Minibinder designs against a Paragonimus MD-2-related lipid-recognition domain-containing protein

Target sequence: MQAVKPYTRDALFSGFRNALRVTQILTRSYTFALAQSVHLKKVTLNDCEQEEDICSLDRNETMRLKIKFHTKRKVMGGTPKSCVTKRSGRKVCSDLTDSRANICNSIAPSCPLAKNKTYTYRLIDKATSFKYNGNLQFKLKDMQNKTFLCLKIAVDVN

Starting binder: GPKTTEELVAILYFAAIRRGISPEEFTRLLIEFLRERRAELERRLAEIPEGGEAEAEELEAEFRRRRDEALLARMQAAMARHQ

Predicted starting complex, target first:
Amino acid sequence: MQAVKPYTRDALFSGFRNALRVTQILTRSYTFALAQSVHLKKVTLNDCEQEEDICSLDRNETMRLKIKFHTKRKVMGGTPKSCVTKRSGRKVCSDLTDSRANICNSIAPSCPLAKNKTYTYRLIDKATSFKYNGNLQFKLKDMQNKTFLCLKIAVDVN
Amino acid sequence: GPKTTEELVAILYFAAIRRGISPEEFTRLLIEFLRERRAELERRLAEIPEGGEAEAEELEAEFRRRRDEALLARMQAAMARHQ
Repeated sequence: MQAVKPYTRDALFSGFRNALRVTQILTRSYTFALAQSVHLKKVTLNDCEQEEDICSLDRNETMRLKIKFHTKRKVMGGTPKSCVTKRSGRKVCSDLTDSRANICNSIAPSCPLAKNKTYTYRLIDKATSFKYNGNLQFKLKDMQNKTFLCLKIAVDVN
Repeated sequence: GPKTTEELVAILYFAAIRRGISPEEFTRLLIEFLRERRAELERRLAEIPEGGEAEAEELEAEFRRRRDEALLARMQAAMARHQ
């Protein structure tokens, strides 16, 4: 058996906190694209540019979501859906009834989305009006109501 | 046994320290494992046909259920090899 190497209390606790932080980040944050329709290139929410961070927001803070992605098929247009799931299991979703309800008003360079091209989706919305710690689920659905882009972002709304 | 991945990580962290693995090396191994698991999940999710949200949720749940078993095995192997 190998002898245990002594560490200071501060070094042990610092390492422990770091291990727990890494676990929270890497088990919460992920991105995926359904049906090989897109490859996600970059996702940012406000100043949060790394998938490994929990994104901190204040209640009702302006959220600037940017999604850079590469298409695998043609997409004519569609609608967005953004939801959080409370601890009770109840979903609370954003109701976008203005021009943002049409994703083509938020996509650069433009709709329709050609196959094998890179596009950027930008959405400006508000953080929840209530405190929330969990995943923000975001989806883009095409004109046949099929989800072609889906992701979850770990957020902490204070 | 541990009820969350965080609880398992806590147990494994101190076990690894007792066997001479530094805090920095433990975190490196943990990051490597978690990134590998996330990359594999993302690969599998990308294969799901359009409209397969229920299939995607089931796959995610399966990866979550098996993560702790896989983490335990990986870290036990690392501790067994460490001198």

The binder's first two helices lie against a helical stretch of the target, roughly L12 to R28. Its second helix, the following loop and its third helix meet target Y30 to S37 and charged target residues including R73, K139 and K152. All structures and binding outcomes here are computational estimates, and none has been measured. Each design modifies the template, the best binder so far, and its substitutions are kept only if it becomes the new template.

1. E47Q leaves the modelled interface about as good as before. E47, in helix 2, has no steady target contact, and glutamine only grazes target A35, so the charge seems to matter little here.

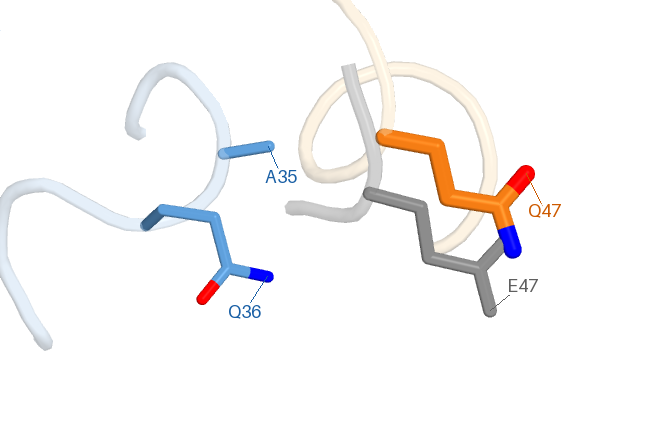
E47Q beside target A35 and Q36, with the old side chain gray, the new one orange and target residues blue. Throughout, dashed lines are the polar contacts of just the one model drawn; the discussion ignores those that don't recur across predictions.

2. T27I with L34H is predicted to destabilize the complex. In helix 2, isoleucine rests against target N18 and A19, which threonine only brushes. Histidine keeps leucine's contact with target L26, but may be too polar for that partner. Binder R38 and E60 also lose hydrogen bonds, and neither substitution can be blamed alone.

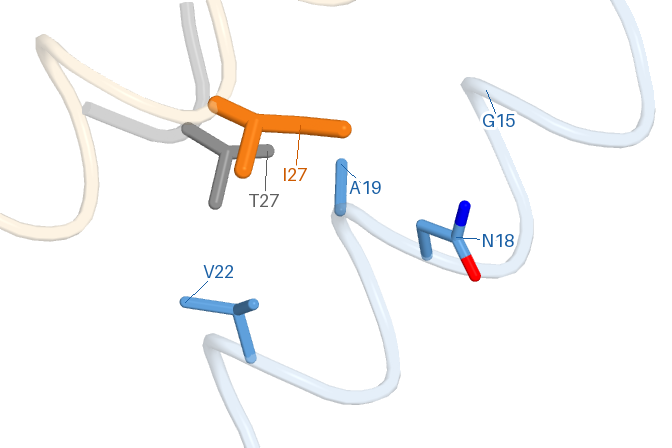
T27I with target G15, N18, A19 and V22.

3. With G51L and E53D, the modelled interface improves, and this becomes the template. The loop leucine scarcely reaches target F32. In helix 3, aspartate gives up glutamate's contacts with target L34 and T147 but forms salt bridges with both target K139 and K141. The shorter acid may suit this lysine pair, though the substitutions are not separated here.

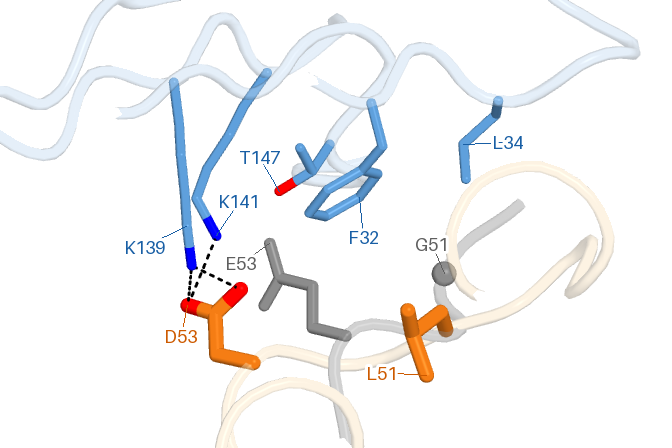
E53D and G51L with target F32, L34, K139, K141 and T147.

4. I17L with A46L is inferior by the score. Either side chain at position 17, in helix 1, packs against target L12. At the end of helix 2, L46 lies against target A35 but loses alanine's backbone hydrogen bond to it, a plausible but unisolated cause.

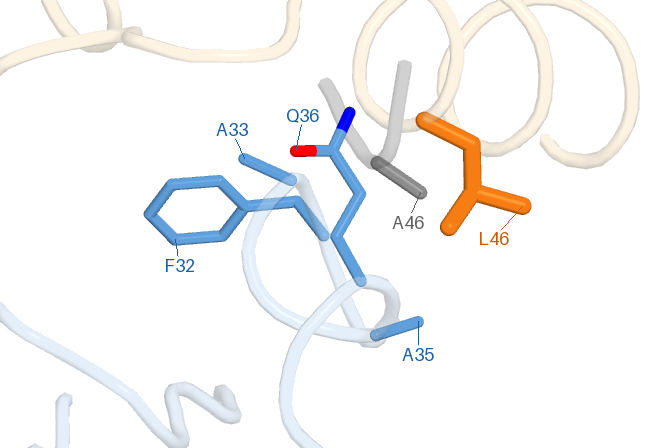
A46L with target F32, A33, A35 and Q36.

5. R67D is predicted to be harmful. The helix 3 arginine lies against target T27, whereas aspartate hydrogen-bonds to target Y30. The new bond apparently cannot offset that lost packing and the loosening elsewhere, including binder R38's hold on target L26 and S29.

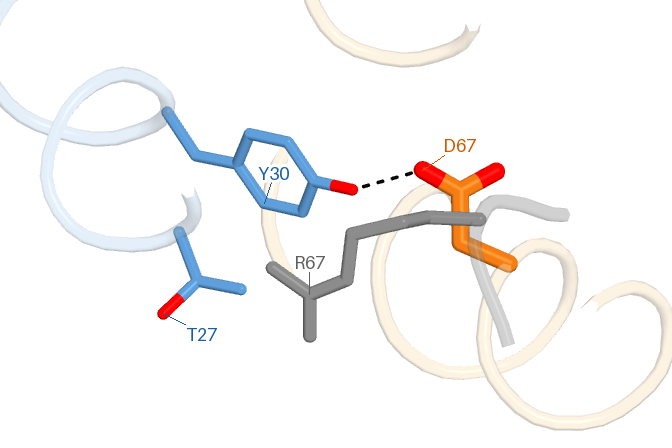
R67D with target T27 and Y30.

6. E42Q is predicted to stabilize the complex and joins the template. Both residues, in helix 2, pack against target Y30 and T31 and hydrogen-bond to the latter's backbone. E42 sits near target E51 in the starting model, so the amide probably removes repulsion while preserving the fit.

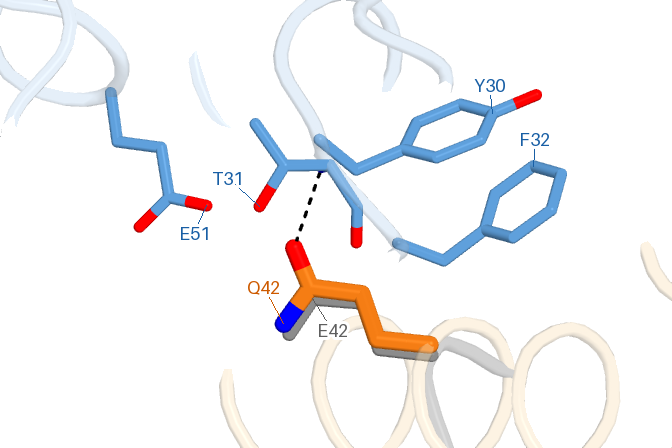
E42Q with target Y30, T31, F32 and E51.

7. L51G, which restores the original glycine, is superior by the score and is kept. Leucine's packing on target F32 goes, but binder A46 and I48 gain backbone hydrogen bonds to target Q36 and A35. Glycine may let the loop settle against the target backbone. In hindsight, E53D is the likelier source of the gain in design 3.

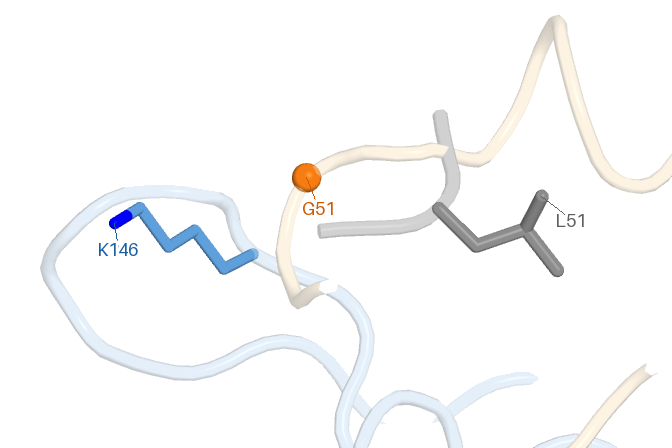
L51G near target K146, with the old binder laid onto the new pose.

8. P23F makes no appreciable difference to the score, and proline stays. Early in helix 2, phenylalanine extends proline's contact with target Y7 to target A11 and G15 and adds a backbone hydrogen bond. Packing on target A19 and V22 is lost elsewhere, perhaps cancelling the gain.

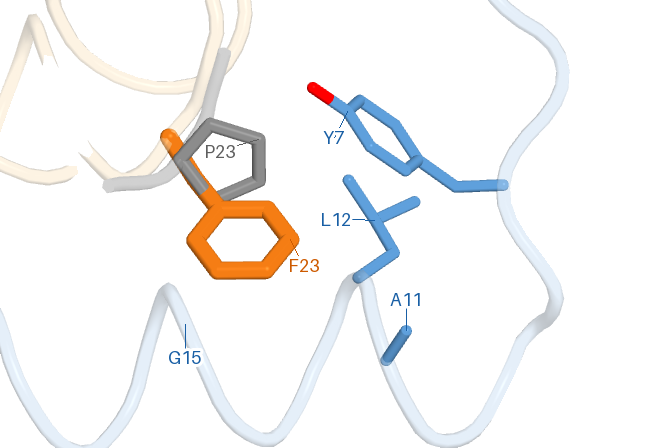
P23F with target Y7, A11, L12 and G15.

9. The modelled interface improves with E50M, which enters the template. The loop glutamate forms a salt bridge with target R73 but lies close to target D142. Methionine packs against target L34, R73 and F148, and binder G51 gains a backbone hydrogen bond to target T147. A flexible nonpolar chain seems to suit this spot better than an acid facing mixed charges.

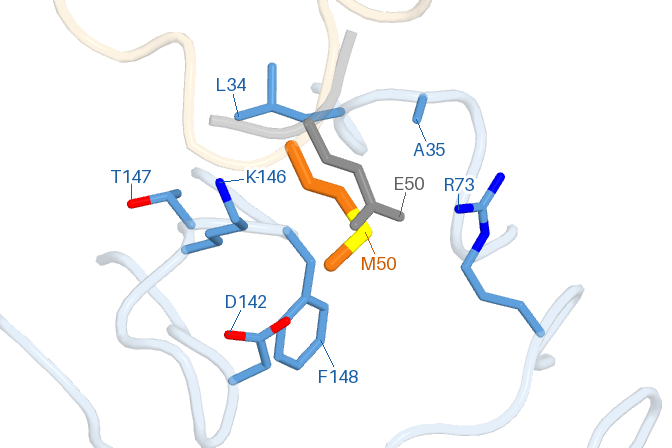
E50M with target L34, A35, R73, D142, K146, T147 and F148.

10. A46S with E60V is far inferior by the score, and no reliable pose emerges. In the template, A46 makes backbone hydrogen bonds to target A35 and Q36, while E60, in helix 3, hydrogen-bonds to target Y30 and pairs with target K152. Valine can make neither polar contact, but serine's share of the loss is unknown.

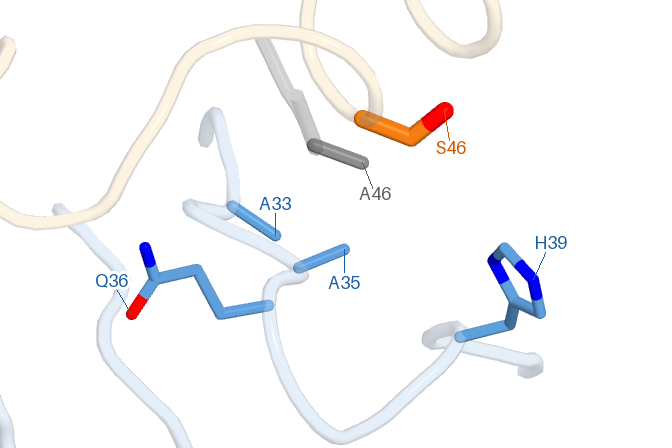
A46S with target A33, A35, Q36 and H39.

11. L45V is predicted to destabilize the complex greatly. The helix 2 leucine packs against target Y30 and F32, whereas valine only skims target F32 and L34. Binder A56 also loses target F32. Leucine's extra reach appears necessary to cover the two rings.

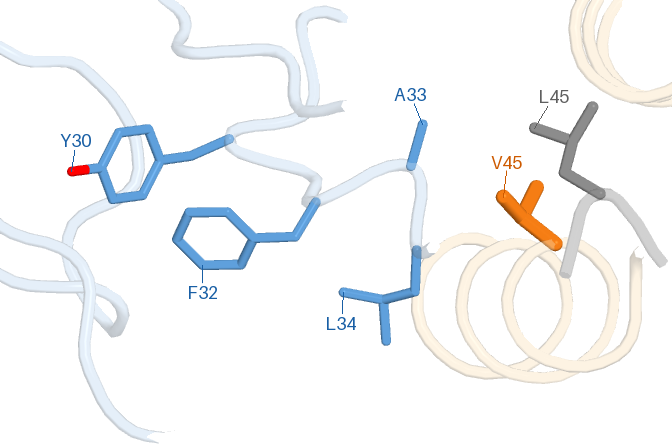
L45V with target Y30, F32, A33 and L34.

12. With T27I and G51E, the modelled interface deteriorates sharply. Isoleucine adds packing on target G15 and A19, but glutamate finds no steady partner and loses glycine's backbone bond to target T147. That fits a preference for glycine, although T27I, also present in design 2, may contribute.

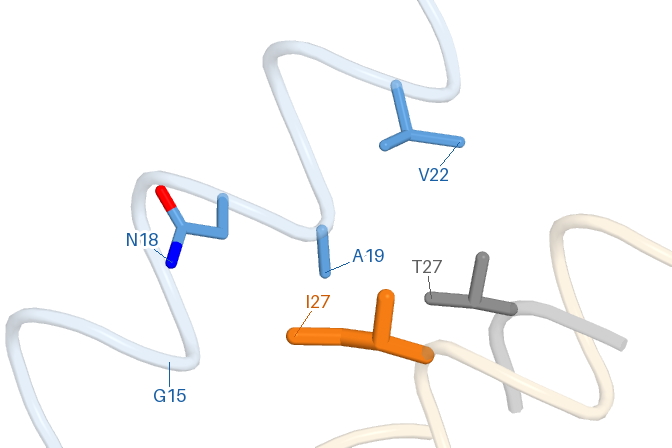
T27I with target G15, N18, A19 and V22.

13. E47Q, tried on the current template, is predicted to be harmless but no help, and is not kept. Both side chains merely brush target Q36, consistent with a peripheral position.

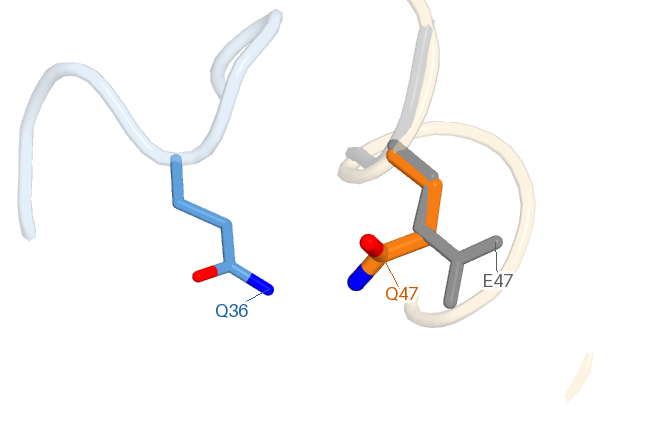
E47Q beside target Q36.

14. L45A with A56G is predicted to be very harmful, and the binder cannot be placed with confidence. Both trim side chains that pack on target F32, and L45 also covers target Y30. Design 11 suggests that shortening L45 could suffice, while glycine may additionally weaken helix 3.

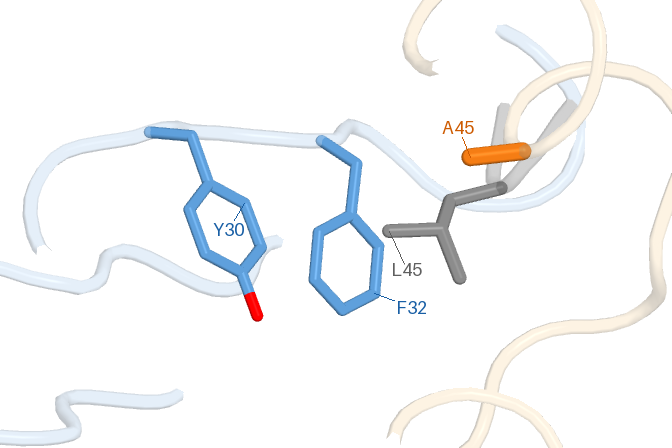
L45A with target Y30 and F32, the variant laid onto the earlier design's pose.

15. P49E makes the modelled interface deteriorate badly. The loop proline only lightly touches target L34 and A35, and glutamate holds no steady contact. The pose shifts, and binder R38 and Q42 lose their hydrogen bonds to the target backbone. Proline's rigidity probably matters more than its contacts.

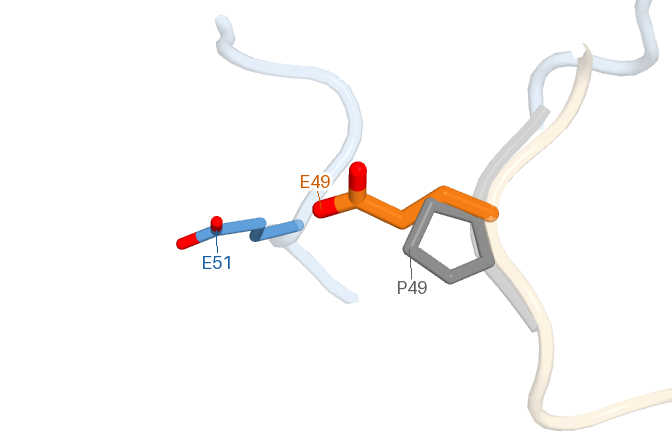
P49E with target E51, the old binder laid onto the new pose.

16. L30R is predicted to destabilize the complex severely, leaving no dependable pose. The helix 2 leucine rests on target A19, on the largely nonpolar face of the target helix, where a long charged side chain is probably hard to bury.

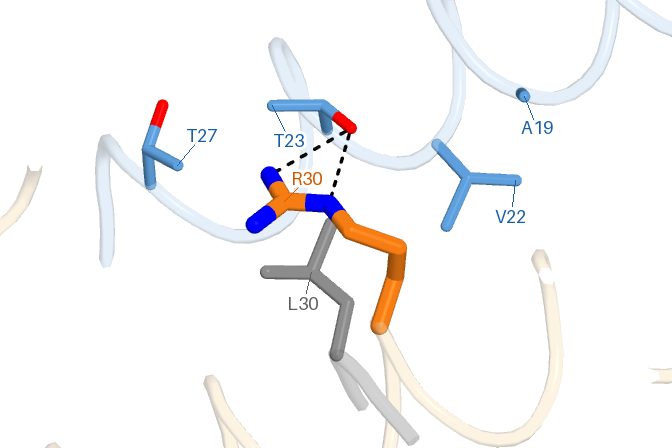
L30R with target A19, V22, T23 and T27.

17. E60I is far inferior by the score, again without a trustworthy pose. Isoleucine can replace neither glutamate's hydrogen bond to target Y30 nor its salt bridge to target K152. This single substitution suggests that losing E60 could also explain design 10.

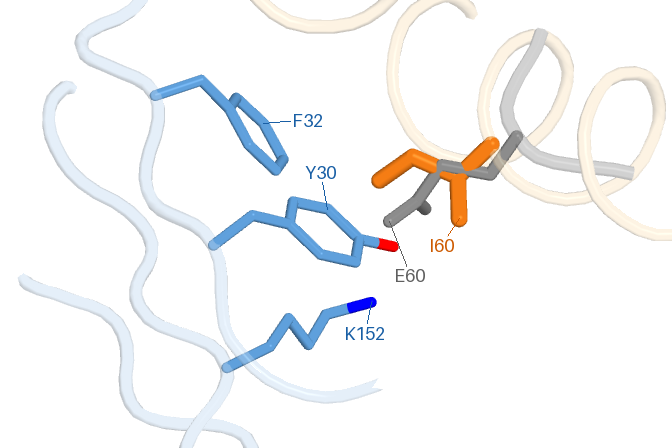
E60I with target Y30, F32 and K152, the variant laid onto the earlier design's pose.

18. L41I with M50H is predicted to be highly harmful. In helix 2, isoleucine loses leucine's packing on target Y30. Histidine keeps target L34 and reaches target Q36, but gives up methionine's contacts with target R73 and F148. Either loss could account for the result.

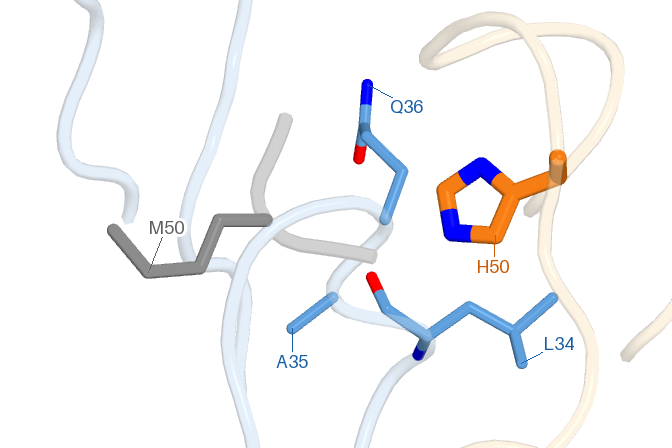
M50H with target L34, A35 and Q36, the old binder laid onto the new pose.

The best binder is design 9, which carries E42Q, E50M and E53D. It is far superior to the start by the score, and its interface is predicted with confidence.

Final binder: GPKTTEELVAILYFAAIRRGISPEEFTRLLIEFLRERRAELQRRLAEIPMGGDAEAEELEAEFRRRRDEALLARMQAAMARHQ

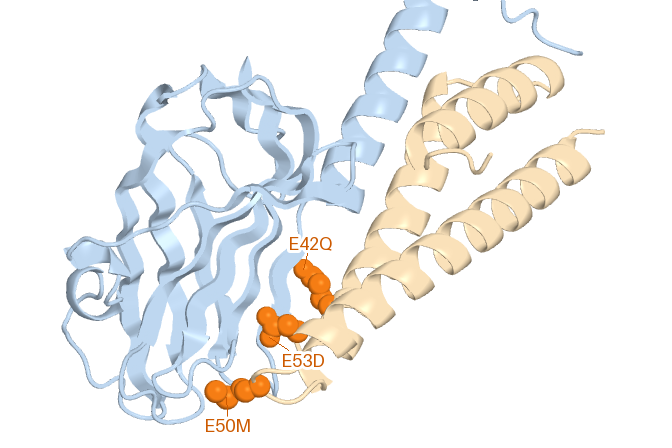
The final complex, with the target pale blue, the binder pale orange and side chains that differ from the start as orange spheres.

The predictions favor a nonpolar face against the target helix. Binder Y13, F14 and I17 cover target L12 and F16, while binder L30, I31 and L34 cover target A19, V22 and L26, though most of these positions were never varied alone. Further along, the models favor leucine at binder 45 over target Y30 and F32, supported by binder L41 and A56.

The favored polar residues are glutamate at binder 60 for target Y30 and K152, neutral glutamine at 42 for the backbone of target T31, arginine at 67 against target T27, and probably aspartate at 53 for target K139. In the binder loop, the predictions favor proline at 49, methionine at 50 against target L34 and F148, and glycine at 51, an arrangement that allows backbone pairing with target A35, Q36 and T147.

Binder positions 23 and 47 tolerate the substitutions tried. The models argue against a charge at binder 30, a shorter side chain at 45, a branched nonpolar residue at 60, and acids at 42, 49, 50 or 67.